The target is the beta subunit of a bacterial indolepyruvate oxidoreductase.

Target sequence: MQSETTSILICGTGGQGILLASEIISTAAMLSGMDVRKSEIHGMAQRGGSVVSQVRFGKTVHSPMIEEGAADLLVSMEKLEALRWSHFLSPAGRALVCDLEIAPPSVSTGQAQYPDVLGELSARGVSFRLIDGFGEARTLGNLRVVNTIMVGAASVGLDLPDASWRDAMRGLIPEKALEVNFKAFDRGRELAG

Starting minibinder: QEDYEFSDKMILKTMLQKAKKKGLNGLSKEEAKKYIEKKYGVDVDDLDLTKEEIEEMFEEFKQ

Predicted starting complex, target first:
Amino acid sequence: MQSETTSILICGTGGQGILLASEIISTAAMLSGMDVRKSEIHGMAQRGGSVVSQVRFGKTVHSPMIEEGAADLLVSMEKLEALRWSHFLSPAGRALVCDLEIAPPSVSTGQAQYPDVLGELSARGVSFRLIDGFGEARTLGNLRVVNTIMVGAASVGLDLPDASWRDAMRGLIPEKALEVNFKAFDRGRELAG
Amino acid sequence: QEDYEFSDKMILKTMLQKAKKKGLNGLSKEEAKKYIEKKYGVDVDDLDLTKEEIEEMFEEFKQ
Repeated sequence: MQSETTSILICGTGGQGILLASEIISTAAMLSGMDVRKSEIHGMAQRGGSVVSQVRFGKTVHSPMIEEGAADLLVSMEKLEALRWSHFLSPAGRALVCDLEIAPPSVSTGQAQYPDVLGELSARGVSFRLIDGFGEARTLGNLRVVNTIMVGAASVGLDLPDASWRDAMRGLIPEKALEVNFKAFDRGRELAG
Repeated sequence: QEDYEFSDKMILKTMLQKAKKKGLNGLSKEEAKKYIEKKYGVDVDDLDLTKEEIEEMFEEFKQ
């Protein structure tokens, strides 16, 4: 039997909808009949600090915690956060990186430079794909769905039924926003497919 | 905590940060708002942000 547990780390900065993204993924897995564990680590989320959510699912999952080097998938809403958490990826793991630079306080105050994130990820041998989530959300006419675009991309290769994803979104997203979030999800799948 | 949606604050921050990378941080606040509306279809004053929050973000943009 192949790996019994899928381990996903979702990260970014406060205000990027990381919690909703992780709830959609965990709920979709639960609705598919999987055992699911989830945990969040908050830095200074209200001031734009680092936010990390850990989601694990499979036949039996004993802990939400992902050991370094054990993540199957890293979903990052911000480029530098992808580099910050990349050491959690297993050798076979992959990263989906939203093409956004949200300068942390040290960079915005001039104390540090924003690094060459893509070059560093490449130098570390990280398998990654860059997704223009903000630009794609703009094209859909709703900038609030960047996170759902990234969830759609993440769904590629997770082997969860389409109905489970849509039912998860129905349970978590207000009805008035549901149509545009379905479009965002579908677009994310196209971008990663 | 306000991490459920991609927030209006993050939307404005992102649009201003992208404009700053293009060297547009010399625009007045009103010129920047018109640029944002033309490029993104967003009326900054309709965002769910207080007047004080908007002013603070534009001051940061100009730096």

Every structure and effect described here comes from computation, not experiment.

Trial 1. How are the binder swaps F6W and I11V predicted to affect complex formation?

Result: It is predicted to be unaffected, so the starting design remains the incumbent, the best so far. Phe6, in the binder's N-terminal loop, lies against the target's Gln16, Leu100, Phe134, Arg144 and Val146. Trp6 keeps these partners and adds a hydrogen bond to the Gln16 backbone. In the binder's first helix, Val11 meets target Leu143 as Ile11 does. Both swaps conserve hydrophobic character, which probably explains the tolerance.

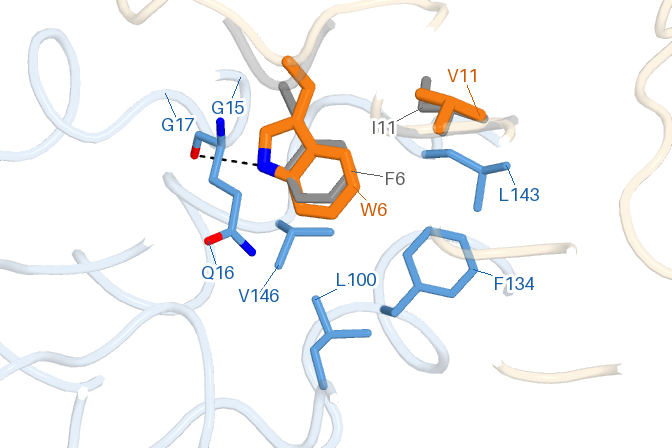
F6W and I11V near target Gln16, Phe134 and Leu143, with old side chains gray, new ones orange and target residues blue. Here and below, any dashes link polar atoms that lie close in one sampled model; only those that persist from model to model count as bonds in the text.

Trial 2. How do D8E and K18R look for binding?

Result: Poor; predicted binding deteriorates, and both are dropped. In the first helix, Glu8 preserves Asp8's salt bridge to target Arg144 and also packs against it. Arg18 stays on target Phe134, like Lys18, and adds a hydrogen bond to the target's Asp99 backbone. Charges are conserved and contacts gained, so the contacts leave this decline unexplained.

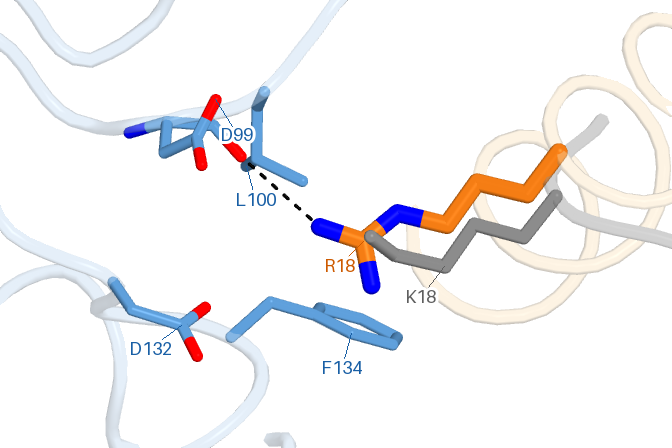
K18R beside target Asp99, Leu100 and Phe134.

Trial 3. Is the pair D3G and K39E harmful or helpful?

Result: Neither, by prediction, and the incumbent stands. Binder Asp3 hydrogen-bonds to the backbone of the target's Gly15 to Gly17 loop and Leu19. Gly3, with no side chain, makes backbone bonds to target Ile18, Leu19 and Leu20 instead. In the second helix, Lys39 only grazes the like-charged target Arg138, whereas Glu39 forms a salt bridge and a backbone hydrogen bond with it. A gain and a loss may cancel, or both may be small.

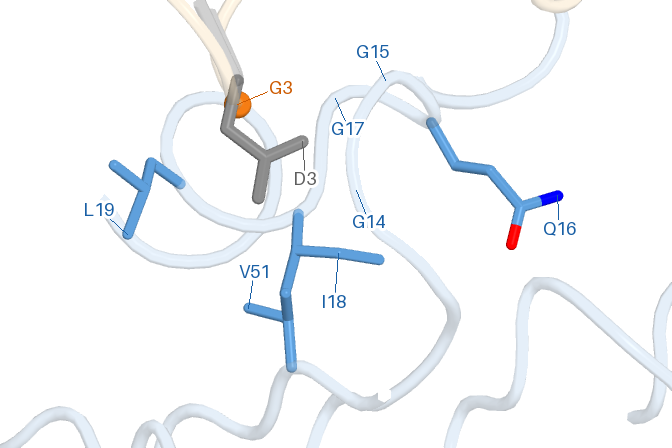
D3G beside the target stretch from Gly14 to Leu19.

Trial 4. Is binding preserved in the variant with F6M, K39E, G41P and M57Q?

Result: Preserved and improved, in the prediction; all four swaps enter the incumbent. Gly41, in a binder loop, has no lasting contact, but Pro41 rests on the target's Arg138, Gly141 and Leu143, and neighbouring binder Tyr40 also reaches Leu143. Proline offers a nonpolar ring and may stiffen the loop. Glu39 hydrogen-bonds through its backbone to Arg138. Met6 retains only target Phe134 among Phe6's partners, and position 57, in the third helix, makes no consistent contact either way. The new packing around Pro41 is a plausible cause, but no swap is isolated.

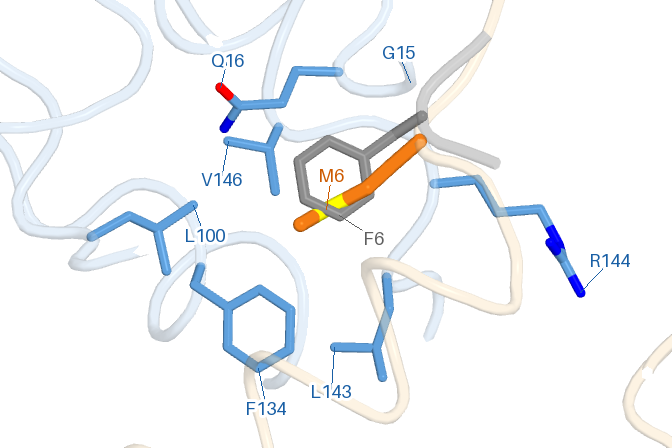
F6M among target Gln16, Leu100, Phe134, Arg144 and Val146.

Trial 5. True or false: compared with the incumbent, Y4W, I11A, K18N and Y40F together change binding very little.

Result: False; predicted binding deteriorates sharply, and all are discarded. Tyr4, in the N-terminal loop, touches target Leu20 and hydrogen-bonds to Glu23 and Asn147. The bulkier Trp4 trades those bonds for a backbone bond to Leu20 and packs against target Leu19, Leu20, Glu23 and Leu172. Ala11 scarcely reaches target Leu143 and loses Ile11's contact with Arg144. Asn18 still meets target Phe134, and Phe40 keeps Tyr40's partners. Lost packing at 11 and a rearranged loop are both suspects.

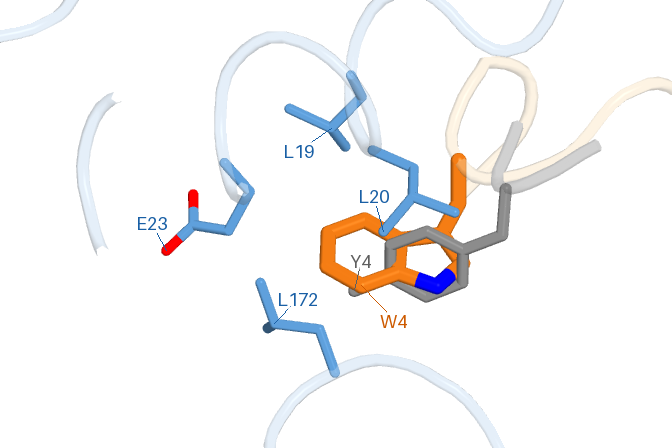
Y4W with target Leu19, Leu20, Glu23 and Leu172.

Trial 6. In short, what is the expected effect of Y40Q on binding?

Result: It is expected to diminish binding greatly, and is rejected. Tyr40, in the loop after the binder's second helix, spans the target's Phe134, Arg138 and Leu143. With Gln40, the binder cannot be placed reliably. A broad aromatic ring suits these nonpolar groups and arginine's flat face, and a flexible polar amide probably cannot replace it.

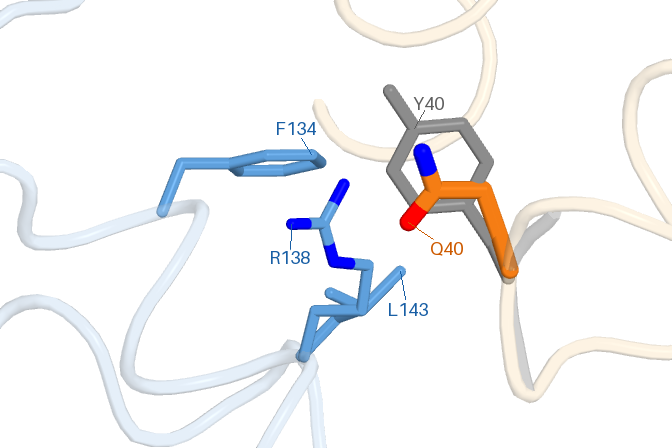
Y40Q by target Phe134, Arg138 and Leu143.

Trial 7. Predict the outcome of E5M on complex formation.

Result: It is predicted to leave complex formation unaffected, so Glu5 stays. Glutamate and methionine at this loop position both lie against target Arg144. Glu5 makes no salt bridge there, which may be why its charge is dispensable.

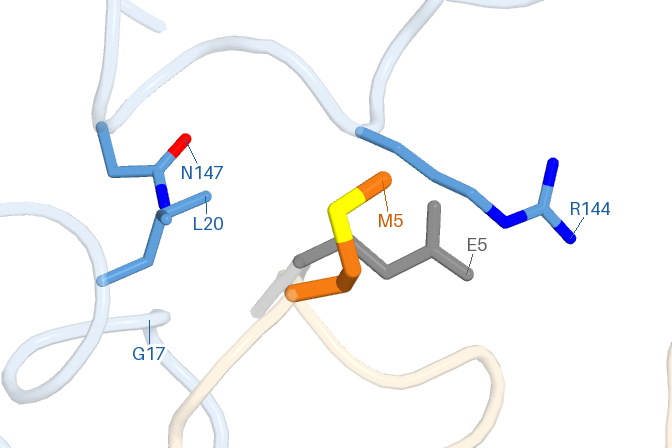
E5M near target Leu20, Arg144 and Asn147.

Trial 8. How does M15F look for binding?

Result: Very poor; predicted binding falls steeply, and Met15 is retained. From the first helix, Met15 presses against target Phe134, whereas the Phe15 variant yields no dependable complex. Both residues are hydrophobic, so shape is the likelier problem: methionine can bend into a space that a rigid ring may not fit.

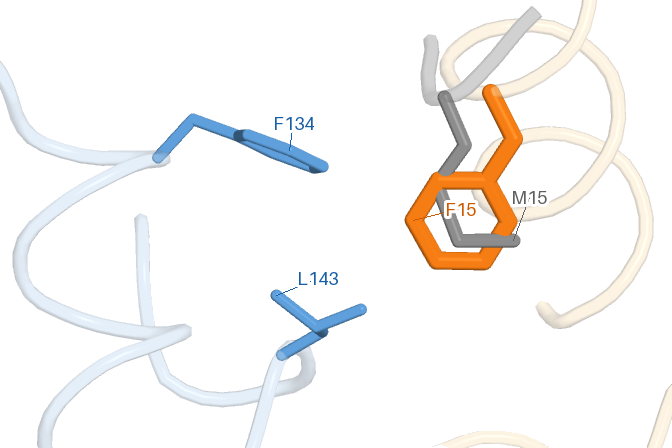
M15F next to target Phe134 and Leu143.

Trial 9. Is I11Y harmful or helpful?

Result: Apparently very harmful to predicted binding, so it is dropped. Binder Ile11 sits against the target's Leu143 and Arg144, and with Tyr11 the binder's placement becomes uncertain. Since valine is tolerated in trial 1, the site seems to suit a modest aliphatic group, with too little room for a long ring ending in a hydroxyl.

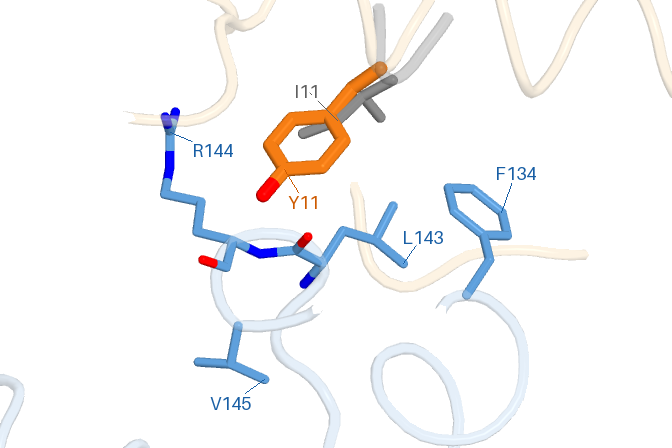
I11Y near target Phe134, Leu143 and Arg144.

Trial 10. Is binding preserved in the M6E variant?

Result: Yes, essentially preserved in the model, and the incumbent keeps Met6. Glu6 gives up methionine's contact with target Phe134 and only brushes Gly15. Binder Asp3 and Ser7 also lose hydrogen bonds to the target backbone. That these losses cost so little suggests an adaptable N-terminal loop whose individual contacts carry limited weight.

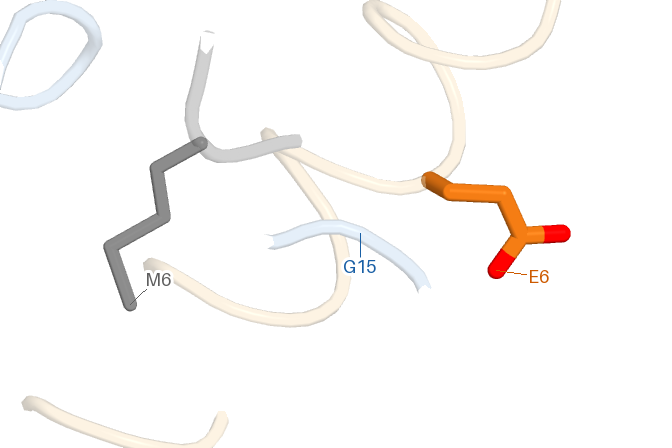
M6E near target Gly15, with the old binder laid onto the new pose.

Trial 11. True or false: Q17A with Y40I changes binding very little.

Result: False; predicted binding is much weaker, and neither is kept. Gln17, in the first helix, only skims target Glu101, Ile102 and Ala103, and Ala17 skims just Glu101. Ile40 keeps target Leu143 but loses Tyr40's hold on Phe134 and Arg138, while binder Pro41 slips off Gly141 and Leu143. Together with trial 6, this suggests that position 40 needs a ring's reach as well as hydrophobicity, though Q17A may contribute.

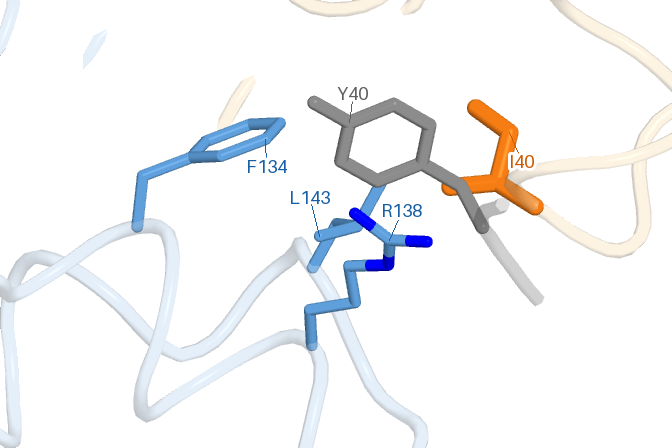
Y40I by target Phe134, Arg138 and Leu143.

Trial 12. Briefly, what is the expected effect of T14I on binding?

Result: It is expected to enhance binding, and Ile14 joins the incumbent. Thr14, in the first helix, contacts the target's Leu100 and Phe134. Ile14 keeps both and reaches target Ile102 too. Replacing a hydroxyl with a larger hydrocarbon group probably fills this greasy patch better, outweighing a lost hydrogen bond between binder Lys13 and the target's Ala103 backbone.

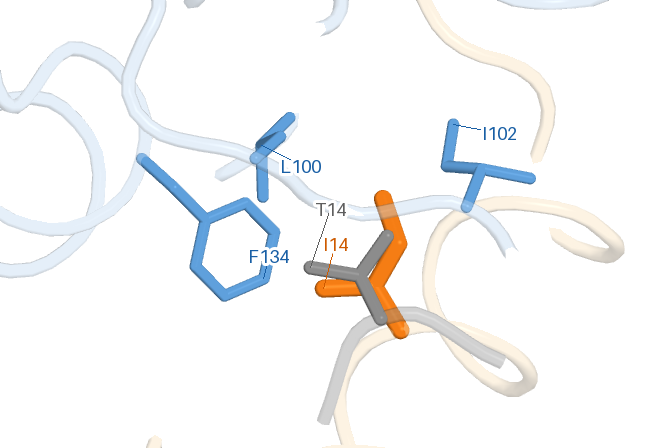
T14I among target Leu100, Ile102 and Phe134.

Trial 13. With Ile14 now in place, predict the outcome of E5M on complex formation.

Result: Complex formation is predicted to be unaffected, and the swap is not adopted. Glu5 rests on target Arg144, while Met5 leaves it and only glances off target Gly15, Gly17 and Leu20. Neither arrangement appears to offer an advantage.

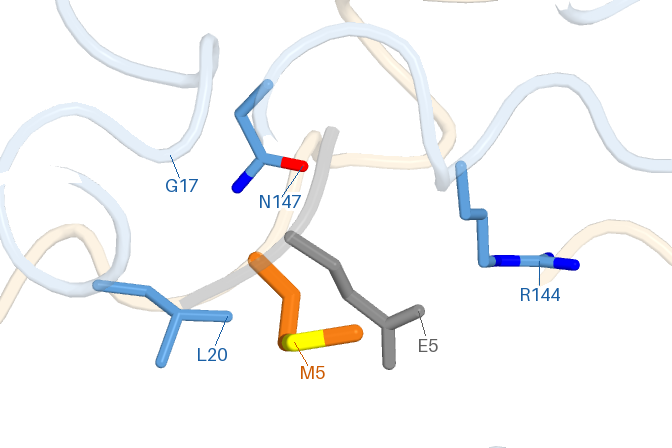
E5M near target Gly17, Leu20 and Arg144.

Trial 14. How do D8G, I14K, P41L and E60L look for binding?

Result: Very poor; predicted binding drops heavily, no trustworthy pose emerges, and all are rejected. Gly8 removes the salt bridge to target Arg144 and may loosen the first helix. Lys14 puts a charge where Ile14 meets the target's hydrophobic Leu100, Ile102 and Phe134. Leu41 replaces the proline resting on target Arg138, Gly141 and Leu143. Glu60, in the third helix, hardly reaches target Ser108, making it the weakest suspect, but the blame cannot be divided.

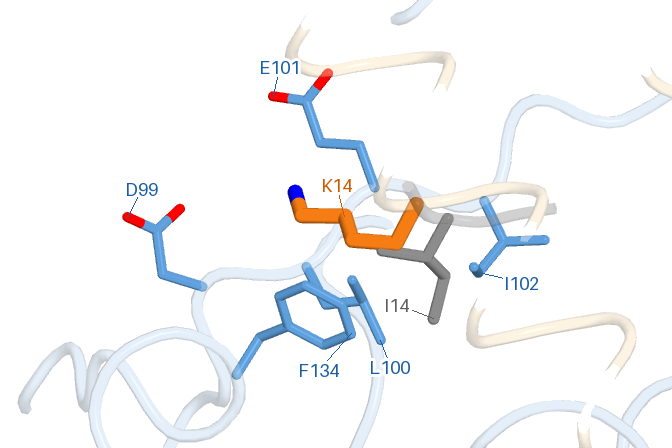
I14K among target Leu100, Ile102 and Phe134.

Trial 15. Is the combination of E5S, M15H, Y40F and E60K harmful or helpful?

Result: Very harmful, by prediction; the complex cannot be modelled with confidence, and the incumbent stands. His15 puts a rigid, polar ring where Met15 now meets target Leu143, echoing trial 8. Phe40 removes the hydroxyl from the ring spanning target Phe134, Arg138 and Leu143. Ser5 shortens the side chain on target Arg144, and Lys60 reverses a peripheral charge. M15H is a likely cause, although Y40F also appears in the large decline of trial 5.

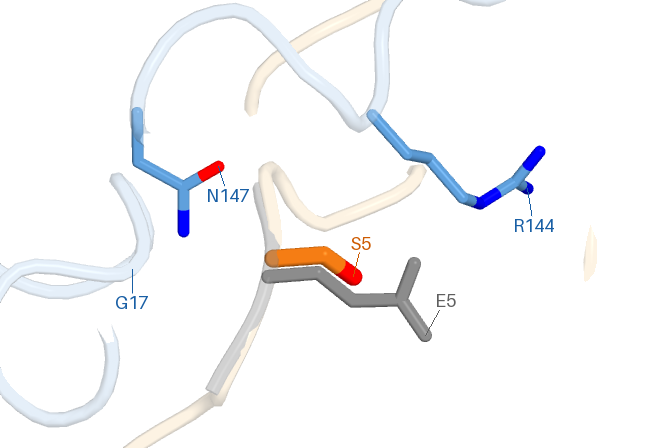
E5S near target Gly17, Arg144 and Asn147.

Trial 16. Is binding preserved in the K18S variant?

Result: No, predicted binding is reduced, so Lys18 stays. Lysine reaches from the first helix to target Phe134, while serine makes no lasting contact. Lysine's long hydrocarbon stem probably helps cover the ring. Length may not be everything, since the variant with Arg18 also declines in trial 2.

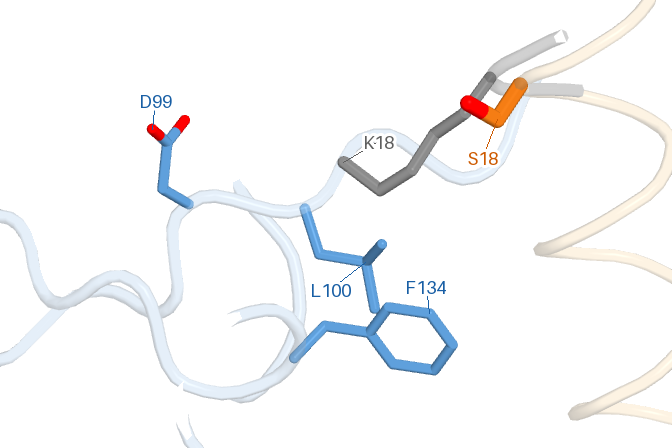
K18S beside target Asp99, Leu100 and Phe134.

Trial 17. True or false: E2D with I11L changes binding very little.

Result: True, according to the prediction, and the incumbent is unchanged. Near the binder's N terminus, Glu2 has no regular partner and Asp2 just grazes target Gly15. Leu11 meets target Leu143 and Arg144 as Ile11 does, consistent with a site that accepts medium-sized aliphatic side chains.

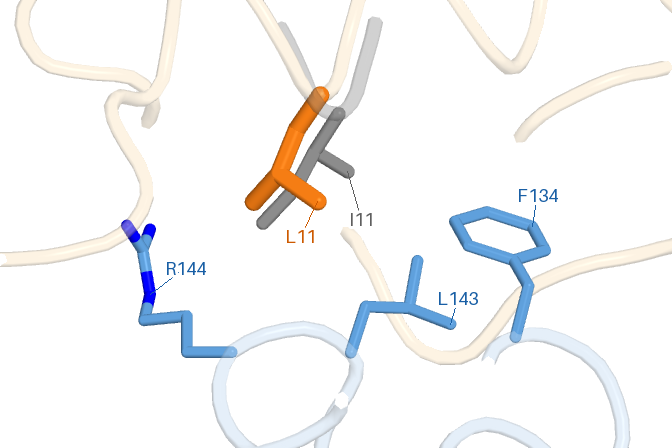
I11L near target Phe134, Leu143 and Arg144.

Trial 18. In brief, what is the expected effect of Y4G and E5M on binding?

Result: They are expected to enhance binding, and both are carried forward. Gly4 gives up Tyr4's packing on target Leu20 but keeps its backbone hydrogen bond to Asn147. Met5 lies against target Arg144 and also reaches Ala177. Binder Asp3 leaves target Leu19, gaining a salt bridge to Arg144 and contact with Pro174, while binder Met6 forms a backbone hydrogen bond with Arg144. Because E5M alone is neutral, Y4G seems necessary, by itself or in partnership. Glycine's flexibility may let the loop settle around Arg144.

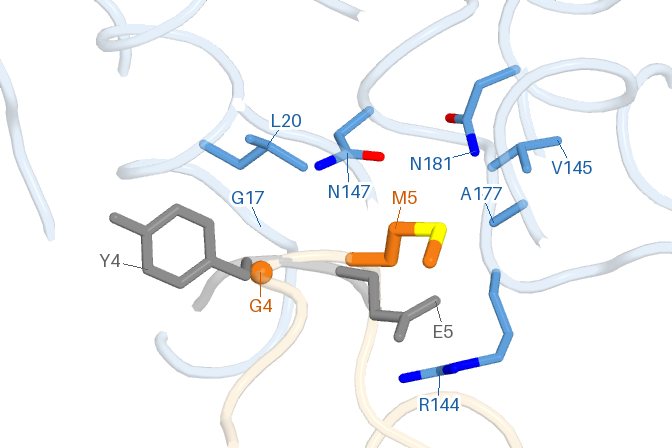
Y4G and E5M near target Leu20, Arg144, Asn147 and Ala177.

The best design carries Y4G, E5M, F6M, T14I, K39E, G41P and M57Q. It has a confidently modelled interface and is predicted to bind far better than the start.

Final sequence: QEDGMMSDKMILKIMLQKAKKKGLNGLSKEEAKKYIEKEYPVDVDDLDLTKEEIEEQFEEFKQ

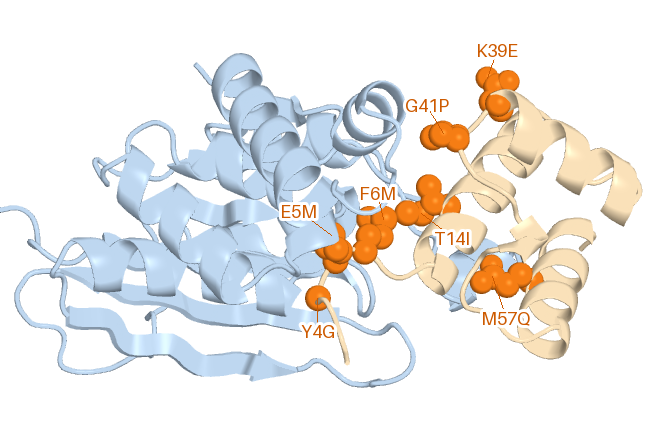
The final complex, with the target pale blue, the binder pale orange and side chains that differ from the start as orange spheres.

The predictions favor a binder that closely covers the target's hydrophobic Leu100, Ile102, Phe134 and Leu143. On the binder, that means a medium aliphatic residue at 11, isoleucine at 14, flexible methionine at 15, lysine at 18 and tyrosine at 40. Proline at 41 extends the surface, though its benefit appears only alongside other swaps.

Around this core, the best model pairs opposite charges: binder Asp3 and Asp8 with target Arg144, Glu39 with target Arg138, and Lys21 with target Glu101. These salt bridges are not tested in isolation. The N-terminal loop is more forgiving, and the predictions favor Gly4 with Met5 there.

They disfavor a bulky ring at 11 or 15, loss of the ring at 40 and a short side chain at 18. Alanine at 11, lysine at 14 and phenylalanine at 40 deserve caution, although they appear only in combinations. Throughout, side chains that fit the hydrophobic surface seem to matter more than simply adding contacts.